# Shaping a nanobody against a DUF3368 domain

A helical arginine, directly after two loop aspartates, marks the binding site on this DUF3368 domain-containing protein from Thermodesulfobacteriales. Nearby lie a loop bearing aromatic side chains and a partly hydrophobic helix.

Target: MPEKFVVNASPLIILGKINQLHLLPSLADELVVPYGVFKEILAGSPGDPAREWLNGPGKAFVKEIGPLEPEVLKWDLGLGETEVLTFAYRNRDFIALLDDRAARKCAKTLDIKTKGTLAILVLARKRKLLPDITTVLDRIEQAGFYVSPSLLKAVKRLASE

Starting nanobody: QVQLVESGGGLVQAGGSLRLSCAASGRTFSAYDMGWFRQAPGKEREFVAAILWSGGSTYYADSVKGRFTISRDNAKNTVYLQMNSLKPEDTAVYYCAATRTDFFDPGGGASYYWGQGTQVTVSS

In silico complex, binder last:
């Protein structure tokens, strides 16, 4: 079943650093990168893979979101998160890709579907877009990210079914 | 915004103890996972210890397990690292970190906050 994603900066940055940005257009029928998210990533380091991707093949997914949703603004989140949630609030068939716990709590409160970066990797493994989950989790750690041991164990369990 | 300020570093003899503190200001401290990382000269920043926002579960790098203890005081917006039985290889700049995501990102970002660090030097 094809997915529709609207994506925040954190999943793009992490997938970029582990060389897995291709998973997003592979899993999704529609992919939206809000303009505020685009700006946040362009303000980052010139060598960042997510920045390079957004200046190339990822540019086609960038959209202006329009006026911000008052129900989302109440949560005092960052601009990118606010635009992601605004878009998803108005487009209920989209899944908001968010890693921040406050942003995900906002989504749950407003009945917005959401997934974090680790959930995307589990989905990609289940659809056989990844040969195994352990190699990708190793790449995350090699890129300098820390994930708690209990969460790593849970991700490996979910990916193996 | 969350601002983090480390203190308690210094020079100590091998076998000695230090207690690092990290004072947090800004947004609600209790919503964050807190951690300590360290960076020795010429090395990559490495994980030392973490304490989760929910339930207070703690995690340690193998190199410090049994010697270091992380704790937090949400009323004082402070996280601590008690370092016992210090070794020369513990010499590093120690950084406090905060996140509301599943990841600590050493490069930083909107959901990741880092202090400026405090020097710990362990003499042999």
């Amino acid at each position: 079943m094809p997915e529709k994603f609207v994506v925040n900066a954190s999943p793009l940055i992490i997938l970029g650093k582990i060389n897995q940005l291709h998973l997003l257009p592979s899993l999704a029928d529609e992919l939206v990168v809000p303009y505020g998210v685009f700006k946040e990533i362009l303000a980052g380091s010139p060598g960042d893979p997510a920045r390079e991707w957004l200046n190339g093949p990822g540019k086609a997914f960038v959209k202006e979101i329009g006026p911000l949703e008052p129900e989302v603004l109440k949560w005092d989140l960052g601009l990118g998160e606010t635009e992601v949630l605004t878009f998803a609030y108005r487009n209920r068939d989209f899944i908001a890709l968010l890693d921040d716990r406050a942003a995900r709590k906002c989504a749950k409160t407003l009945d917005i579907k959401t997934k974090g970066t680790l959930a995307i990797l589990v989905l990609a493994r289940k659809r056989k877009l990844l040969p195994d989950i352990t190699t990708v989790l190793d790449r995350i750690e090699q890129a300098g990210f820390y994930v708690s041991p209990s969460l790593l164990k849970a991700v490996k369990r979910l990916a193996s079914e | 915004q969350v601002q983090l300020v480390e203190s308690g570093g210094g020079l100590v003899q091998a076998g000695g103890s230090l207690r690092l503190s990290c004072a947090a200001s800004g947004r609600t401290f209790s919503a964050y996972d807190m951690g300590w990382f360290r960076q020795a000269p010429g090395k990559e920043r490495e994980f030392v210890a973490a304490i989760l926002w929910s339930g207070g579960s703690t995690y340690y790098a193998d190199s410090v397990k049994g010697r270091f203890t992380i704790s937090r005081d949400n009323a004082k917006n402070t996280v601590y690292l008690q370092m016992n039985s210090l070794k020369p290889e513990d010499t590093a700049v120690y950084y406090c970190a905060a996140t509301r995501t599943d990841f600590f990102d050493p490069g930083g970002g909107a959901s990741y906050y880092w202090g400026q660090g405090t020097q710990v030097t362990v003499s042999s």

All structures here are modeled, and every verdict on binding is a prediction drawn from them rather than a measurement. Numbering is sequential along each chain, not by an antibody scheme. Each trial is compared with the parent sequence, the best design so far, and only mutations from a trial that beats it carry forward.

## CDR3 across the charged and hydrophobic patches

Trial 1 mutates Thr101 to Asp in CDR3, the binder's third binding loop, and predicted affinity falls sharply. The threonine rests against target Asp99, and its backbone hydrogen-bonds to target Arg101. The variant cannot be placed reliably, but repulsion from target Asp99 and Asp100 is a plausible cause.

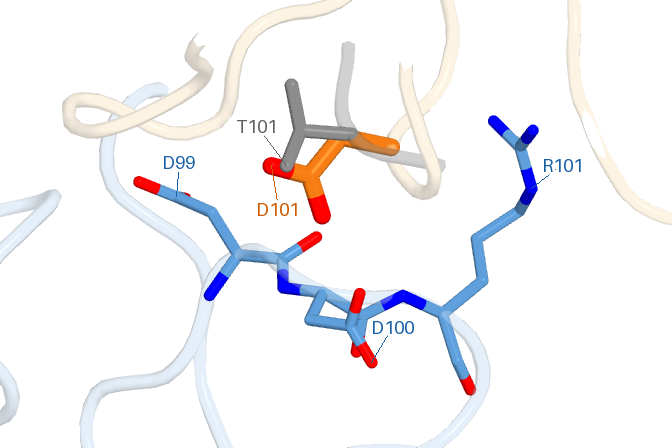
Thr101 to Asp overlaid on the parent pose, with the old side chain gray, the new one orange, and target Asp99, Asp100 and Arg101 blue. Dashes in these pictures mark polar contacts in a single prediction; the discussion ignores those that don't recur across predictions.

In trial 2, Phe103 to His comes out behind in the prediction. The phenylalanine nestles among target Ile14, Leu118, Ile140, Phe145 and Val147. Smaller, more polar histidine probably suits this greasy pocket less well, though its placement is uncertain.

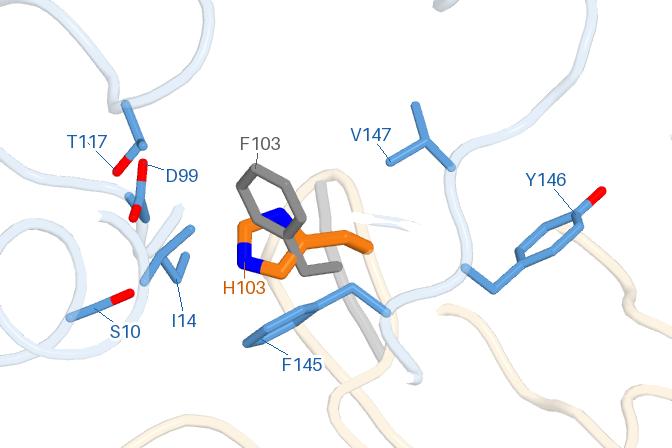
Phe103 to His, with target Ile14, Phe145 and Val147.

Trial 3 combines Ala31 to Gln in CDR1 with Arg100 to His and Asp102 to Ile; predicted affinity decreases. Binder Arg100 and Asp102 form salt bridges with target Asp100 and Arg104, respectively. No dependable pose emerges, and neither replacement is likely to preserve its charge pair.

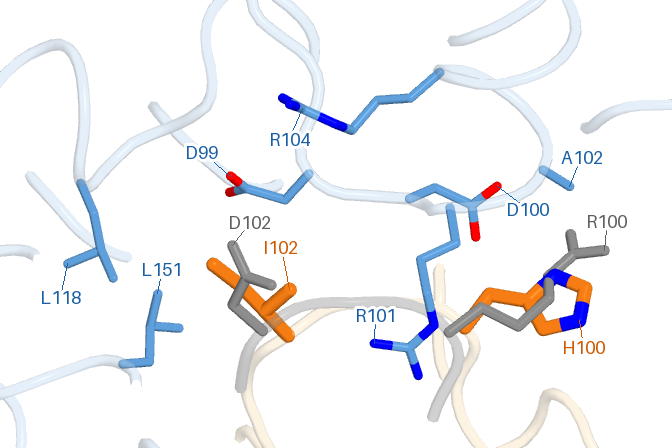
Arg100 to His and Asp102 to Ile, with target Asp100 and Arg104.

With Pro106 to Tyr, trial 4 comes out far behind in the prediction. Proline lies against target Gly144. The variant's binding mode is unresolved, but a bulky ring may be hard to accommodate there.

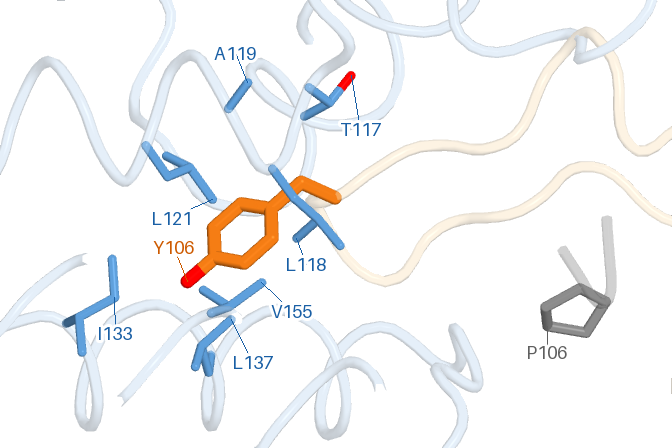
Pro106 to Tyr overlaid on the parent pose, with target Thr117, Leu118 and Leu121.

Trial 5 changes Thr99 to Asp, Arg100 to Asp and Phe104 to Leu, and predicted affinity falls steeply. Binder Thr99 and Arg100 hydrogen-bond through their backbones to target Arg101, while Phe104 meets target Tyr146. With no trustworthy pose, one can only suspect that the added acids repel the target's aspartates.

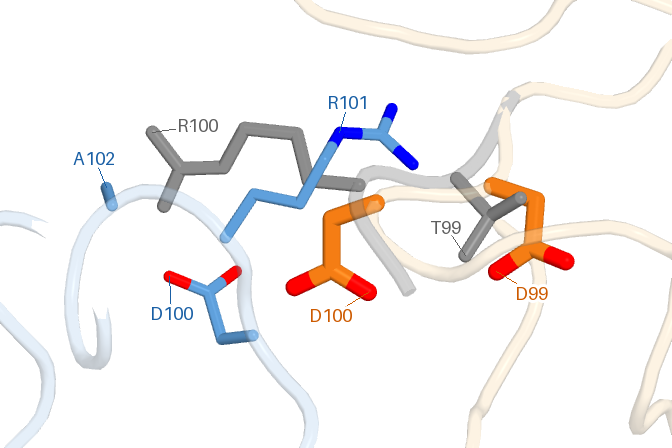
Thr99 to Asp and Arg100 to Asp overlaid on the parent pose, with target Asp100 and Arg101.

For Tyr32 to Phe, Arg100 to Tyr and Asp102 to Thr in trial 6, predicted affinity decreases greatly. Binder Tyr32 only grazes target Arg101, so removing the two salt-bridging side chains seems the likelier cause. The new contacts are uncertain.

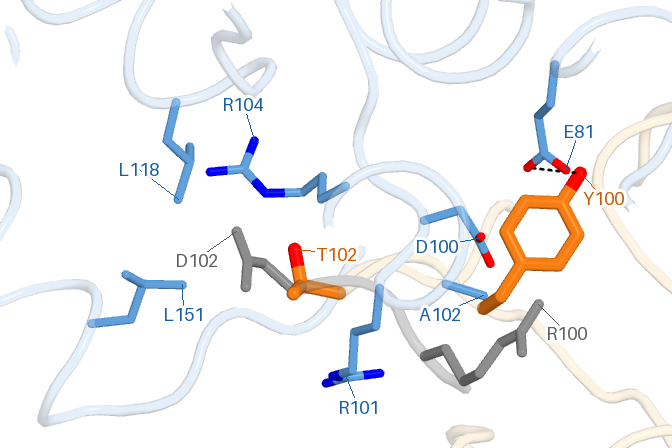
Arg100 to Tyr and Asp102 to Thr, with target Asp100, Arg104 and Leu151.

## Around the target's Arg101

Trial 7 mutates Ala31 to Val, Tyr32 to Glu and, in CDR2, Trp53 to Asp; predicted affinity falls sharply. The tryptophan leans on target Arg101, and aromatic faces generally suit arginine's flat, charged tip. Added acids apparently cannot substitute, although the complex is too uncertain to show why.

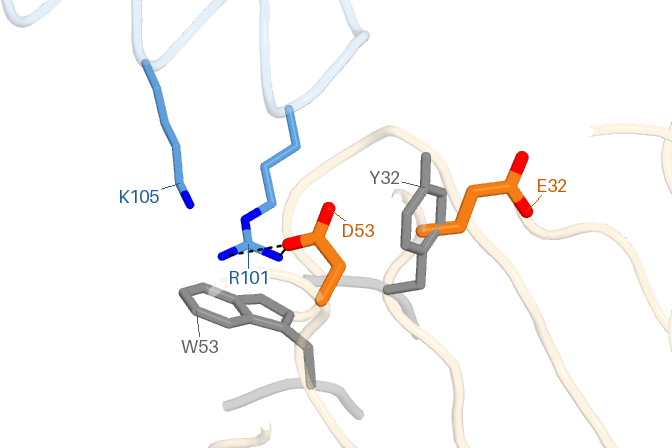
Tyr32 to Glu and Trp53 to Asp, with target Arg101 and Lys105.

Arg100 to Ile, Pro106 to Ile and Ser111 to Lys leave trial 8 far behind in the prediction. Binder Ser111 merely brushes target Glu81 and Asp100. No reliable pose emerges, but the added lysine does not appear to make up for the lost arginine and proline.

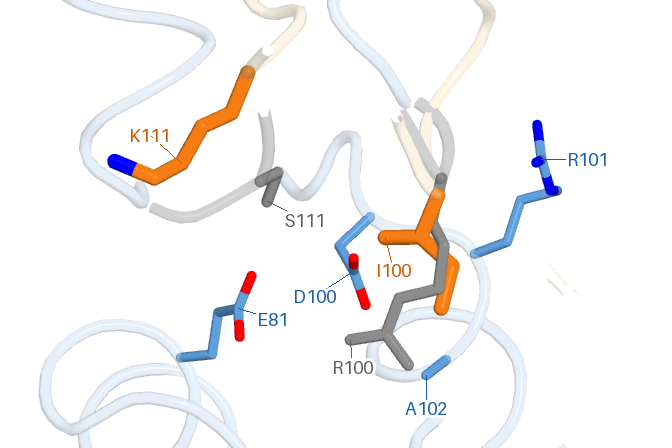
Arg100 to Ile and Ser111 to Lys overlaid on the parent pose, with target Glu81 and Asp100.

## The aromatic loop and its neighboring helix

Trial 9 changes Asp105 to Tyr in CDR3, and predicted affinity rises sharply. The aspartate contacts target Phe145; tyrosine keeps that contact and also reaches target Lys17. Its ring plausibly offers a better surface for both the phenylalanine and the lysine's hydrocarbon stem. Elsewhere, binder Arg100 settles against target Arg101, while Arg27 loses its salt bridge to target Asp76. Tyr105 joins the parent sequence.

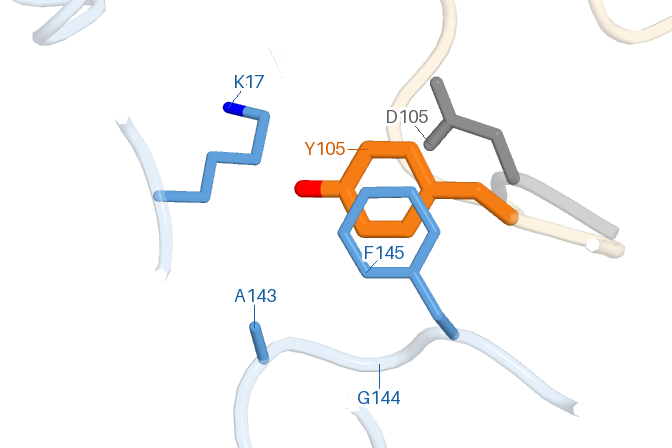
Asp105 to Tyr, with target Lys17, Gly144 and Phe145.

Trial 10 brings Tyr32 to Phe, Trp53 to Tyr and Phe104 to Tyr, and predicted affinity decreases steeply. All three rings keep their partners, but binder position 104 loses a backbone hydrogen bond with target Tyr146. That may contribute, though the contacts hardly explain so large a drop.

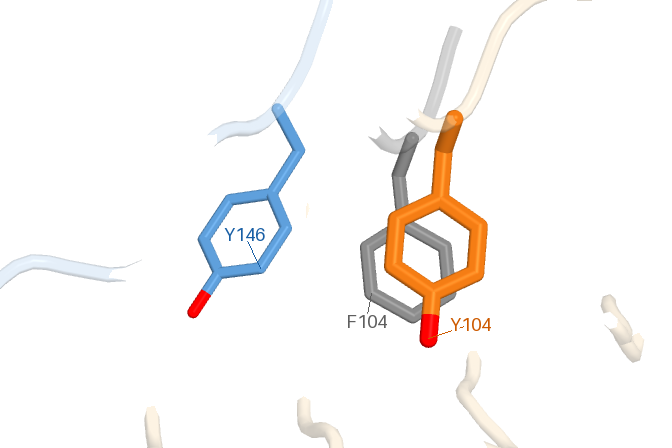
Phe104 to Tyr, with target Tyr146.

In trial 11, Ala110 to Leu in CDR3 comes out ahead in the prediction and is kept. Alanine skims target Glu40, leucine skims target Ala9, and binder Tyr59 gains contact with target Ser150. These light contacts leave the gain largely unexplained.

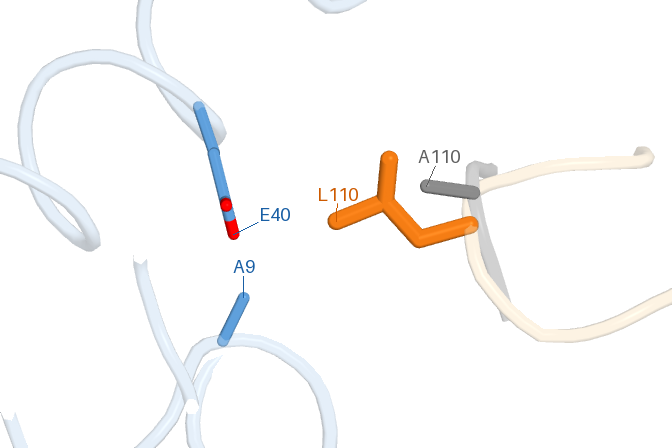
Ala110 to Leu, with target Ala9 and Glu40.

## CDR1, CDR2 and the middle of CDR3

With Asp33 to Pro in trial 12, predicted affinity falls greatly. This CDR1 position loses its salt bridge to target Arg101, and binder Trp53 shifts from that arginine to target Ser148. Proline constrains the backbone, so the cost may come from rearranging its neighbors as well as from losing the charge.

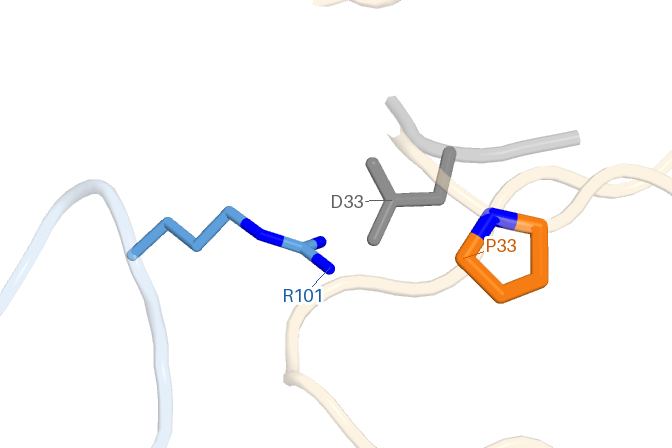
Asp33 to Pro, with target Arg101.

Trial 13 combines Phe103 to Tyr, Pro106 to Ser and Tyr112 to Ser, and predicted affinity increases. Binder Tyr103 gives up some hydrophobic contacts but retains target Ile14 and Phe145 and adds a hydrogen bond to target Asp99. Ser106 bonds backbone to backbone with target Gly144, perhaps using the amide hydrogen that proline lacks. Ser112 sheds only faint contacts. All three carry forward, with no way to divide the credit.

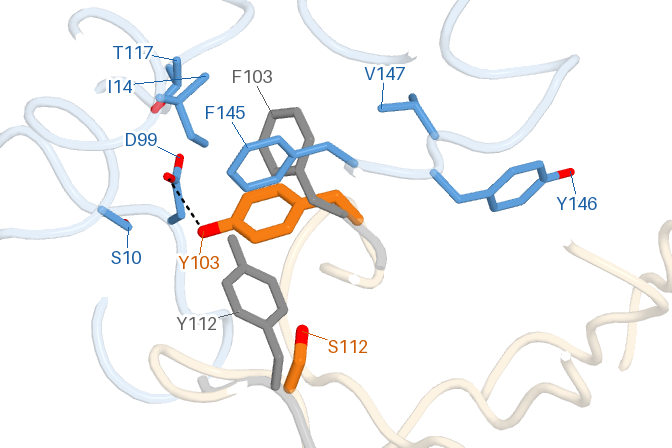
Phe103 to Tyr and Tyr112 to Ser, with target Ser10, Ile14, Asp99 and Phe145.

Asp33 to Glu, Arg100 to Gln and Tyr103 to His put trial 14 far behind in the prediction. The binder adopts a different pose, with Glu33 at target Ser148 and Ser150, and Gln100 at target Asp99 and Arg104. Both positions lose their salt bridges and His103 finds no steady partner, suggesting that several anchors fail together.

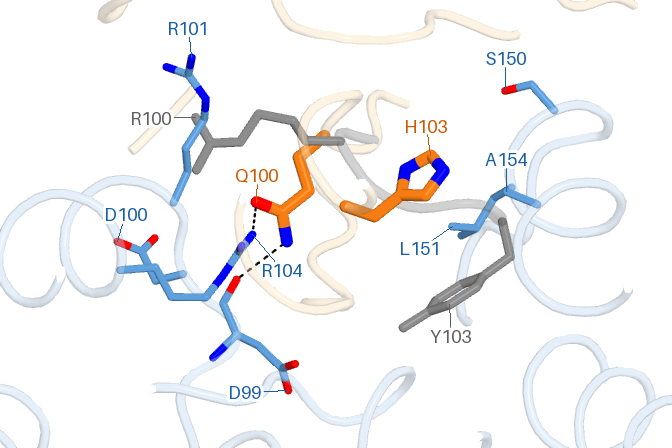
Arg100 to Gln and Tyr103 to His, with the parent overlaid on the new pose near target Asp99 and Arg104.

Trial 15 mutates Asp33 to Asn, Tyr59 to Leu and Ser106 to Met; predicted affinity rises, and all three enter the parent sequence. Asn33 gives up the salt bridge to target Arg101, so that pairing appears dispensable here. Leu59 loses tyrosine's hold on target Ser148 through Ser150, while Met106 keeps the backbone bond to target Gly144. New contacts from binder Arg100 and Ser111 to target Asp100 may offset the losses.

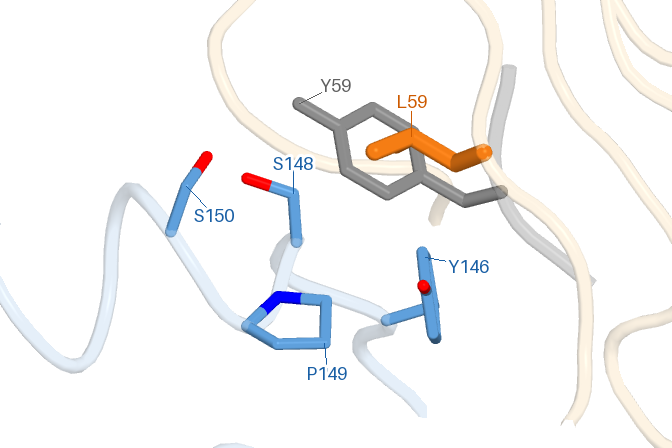
Tyr59 to Leu, with target Tyr146, Ser148, Pro149 and Ser150.

## The two flanks of CDR3

For Asn33 to Gln, Arg100 to Val and Leu110 to Phe in trial 16, predicted affinity decreases sharply. In the parent, Leu110 now sits against target Ser10, Ile13 and Phe145, and phenylalanine does likewise. Val100 keeps the backbone bond to target Arg101 but cannot form the salt bridge to target Asp100, a likely cost. Binder Ser111 also loses its bond to that aspartate.

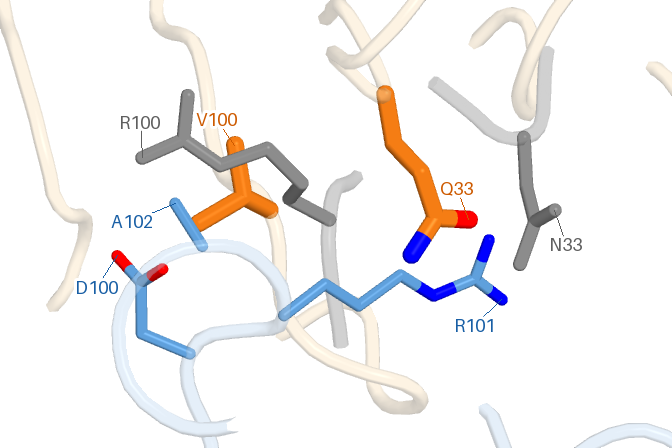
Arg100 to Val and Asn33 to Gln, with target Asp100, Arg101 and Ala102.

Trial 17, with Trp53 to Leu, Tyr103 to Arg and Leu110 to Lys, comes out far behind in the prediction. The variant has no convincing placement. It removes the ring beside target Arg101 and puts charges where the parent meets target Ile13, Ile14 and Phe145, probably a poor match.

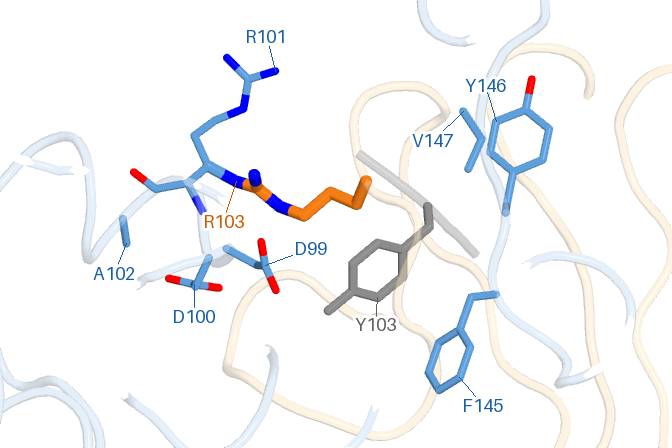
Tyr103 to Arg, with target Asp99, Phe145 and Val147.

Trial 18 changes Thr101 to Asn, Met106 to Ala and Leu110 to Ala, and predicted affinity falls steeply. Asn101 and Ala106 preserve their contacts with target Asp99 and Gly144, whereas Ala110 no longer reaches target Ser10, Ile13 or Phe145. Binder Phe104 also slips off target Tyr146, so reduced hydrophobic contact is a reasonable explanation.

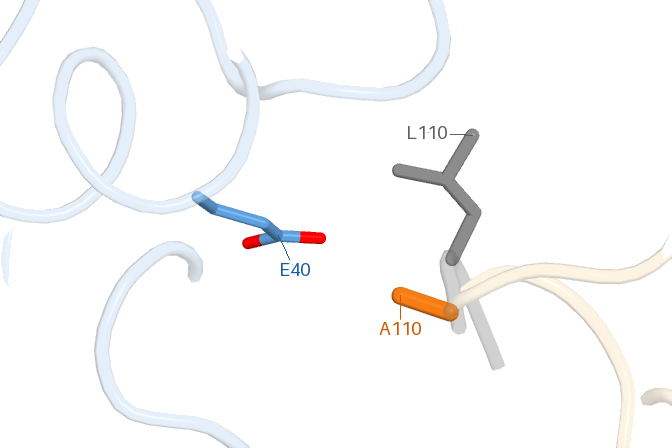
Leu110 to Ala, with the parent overlaid on the new pose near target Glu40.

## The whole interface

The best design comes from trial 15, with predicted affinity far above that of the start. It carries Asp33 to Asn, Tyr59 to Leu, Phe103 to Tyr, Asp105 to Tyr, Pro106 to Met, Ala110 to Leu and Tyr112 to Ser.

Final nanobody: QVQLVESGGGLVQAGGSLRLSCAASGRTFSAYNMGWFRQAPGKEREFVAAILWSGGSTLYADSVKGRFTISRDNAKNTVYLQMNSLKPEDTAVYYCAATRTDYFYMGGGLSSYWGQGTQVTVSS

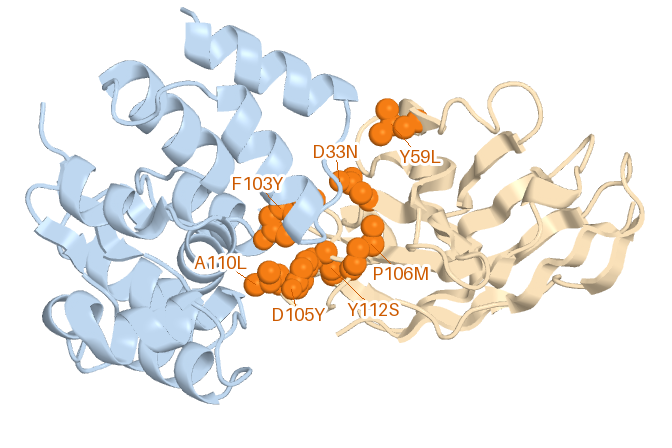
The final complex, with the target pale blue, the binder pale orange and side chains that differ from the start as orange spheres.

The predictions favor a binder whose CDR3 spans both the charged and hydrophobic patches. On the charged side, they favor arginine at 100 to pair with target Asp100 and a small, neutral threonine at 101, supported by CDR2's Trp53 against target Arg101. Every trial replacing binder Arg100 or Trp53 loses, though always alongside other mutations.

On the hydrophobic side, they favor a run of aromatics: Tyr103 between target Ile14, Phe145 and Asp99, Phe104 on target Tyr146, and Tyr105, the strongest isolated gain, across target Lys17 and Phe145. Position 106 appears to suit serine or methionine, with a backbone bond to target Gly144, and position 110 a leucine that reaches target Ile13 and Phe145.

They disfavor acids facing the target's aspartate pair, histidine or positive charge in the hydrophobic patch, tyrosine at binder position 106 and proline at 33.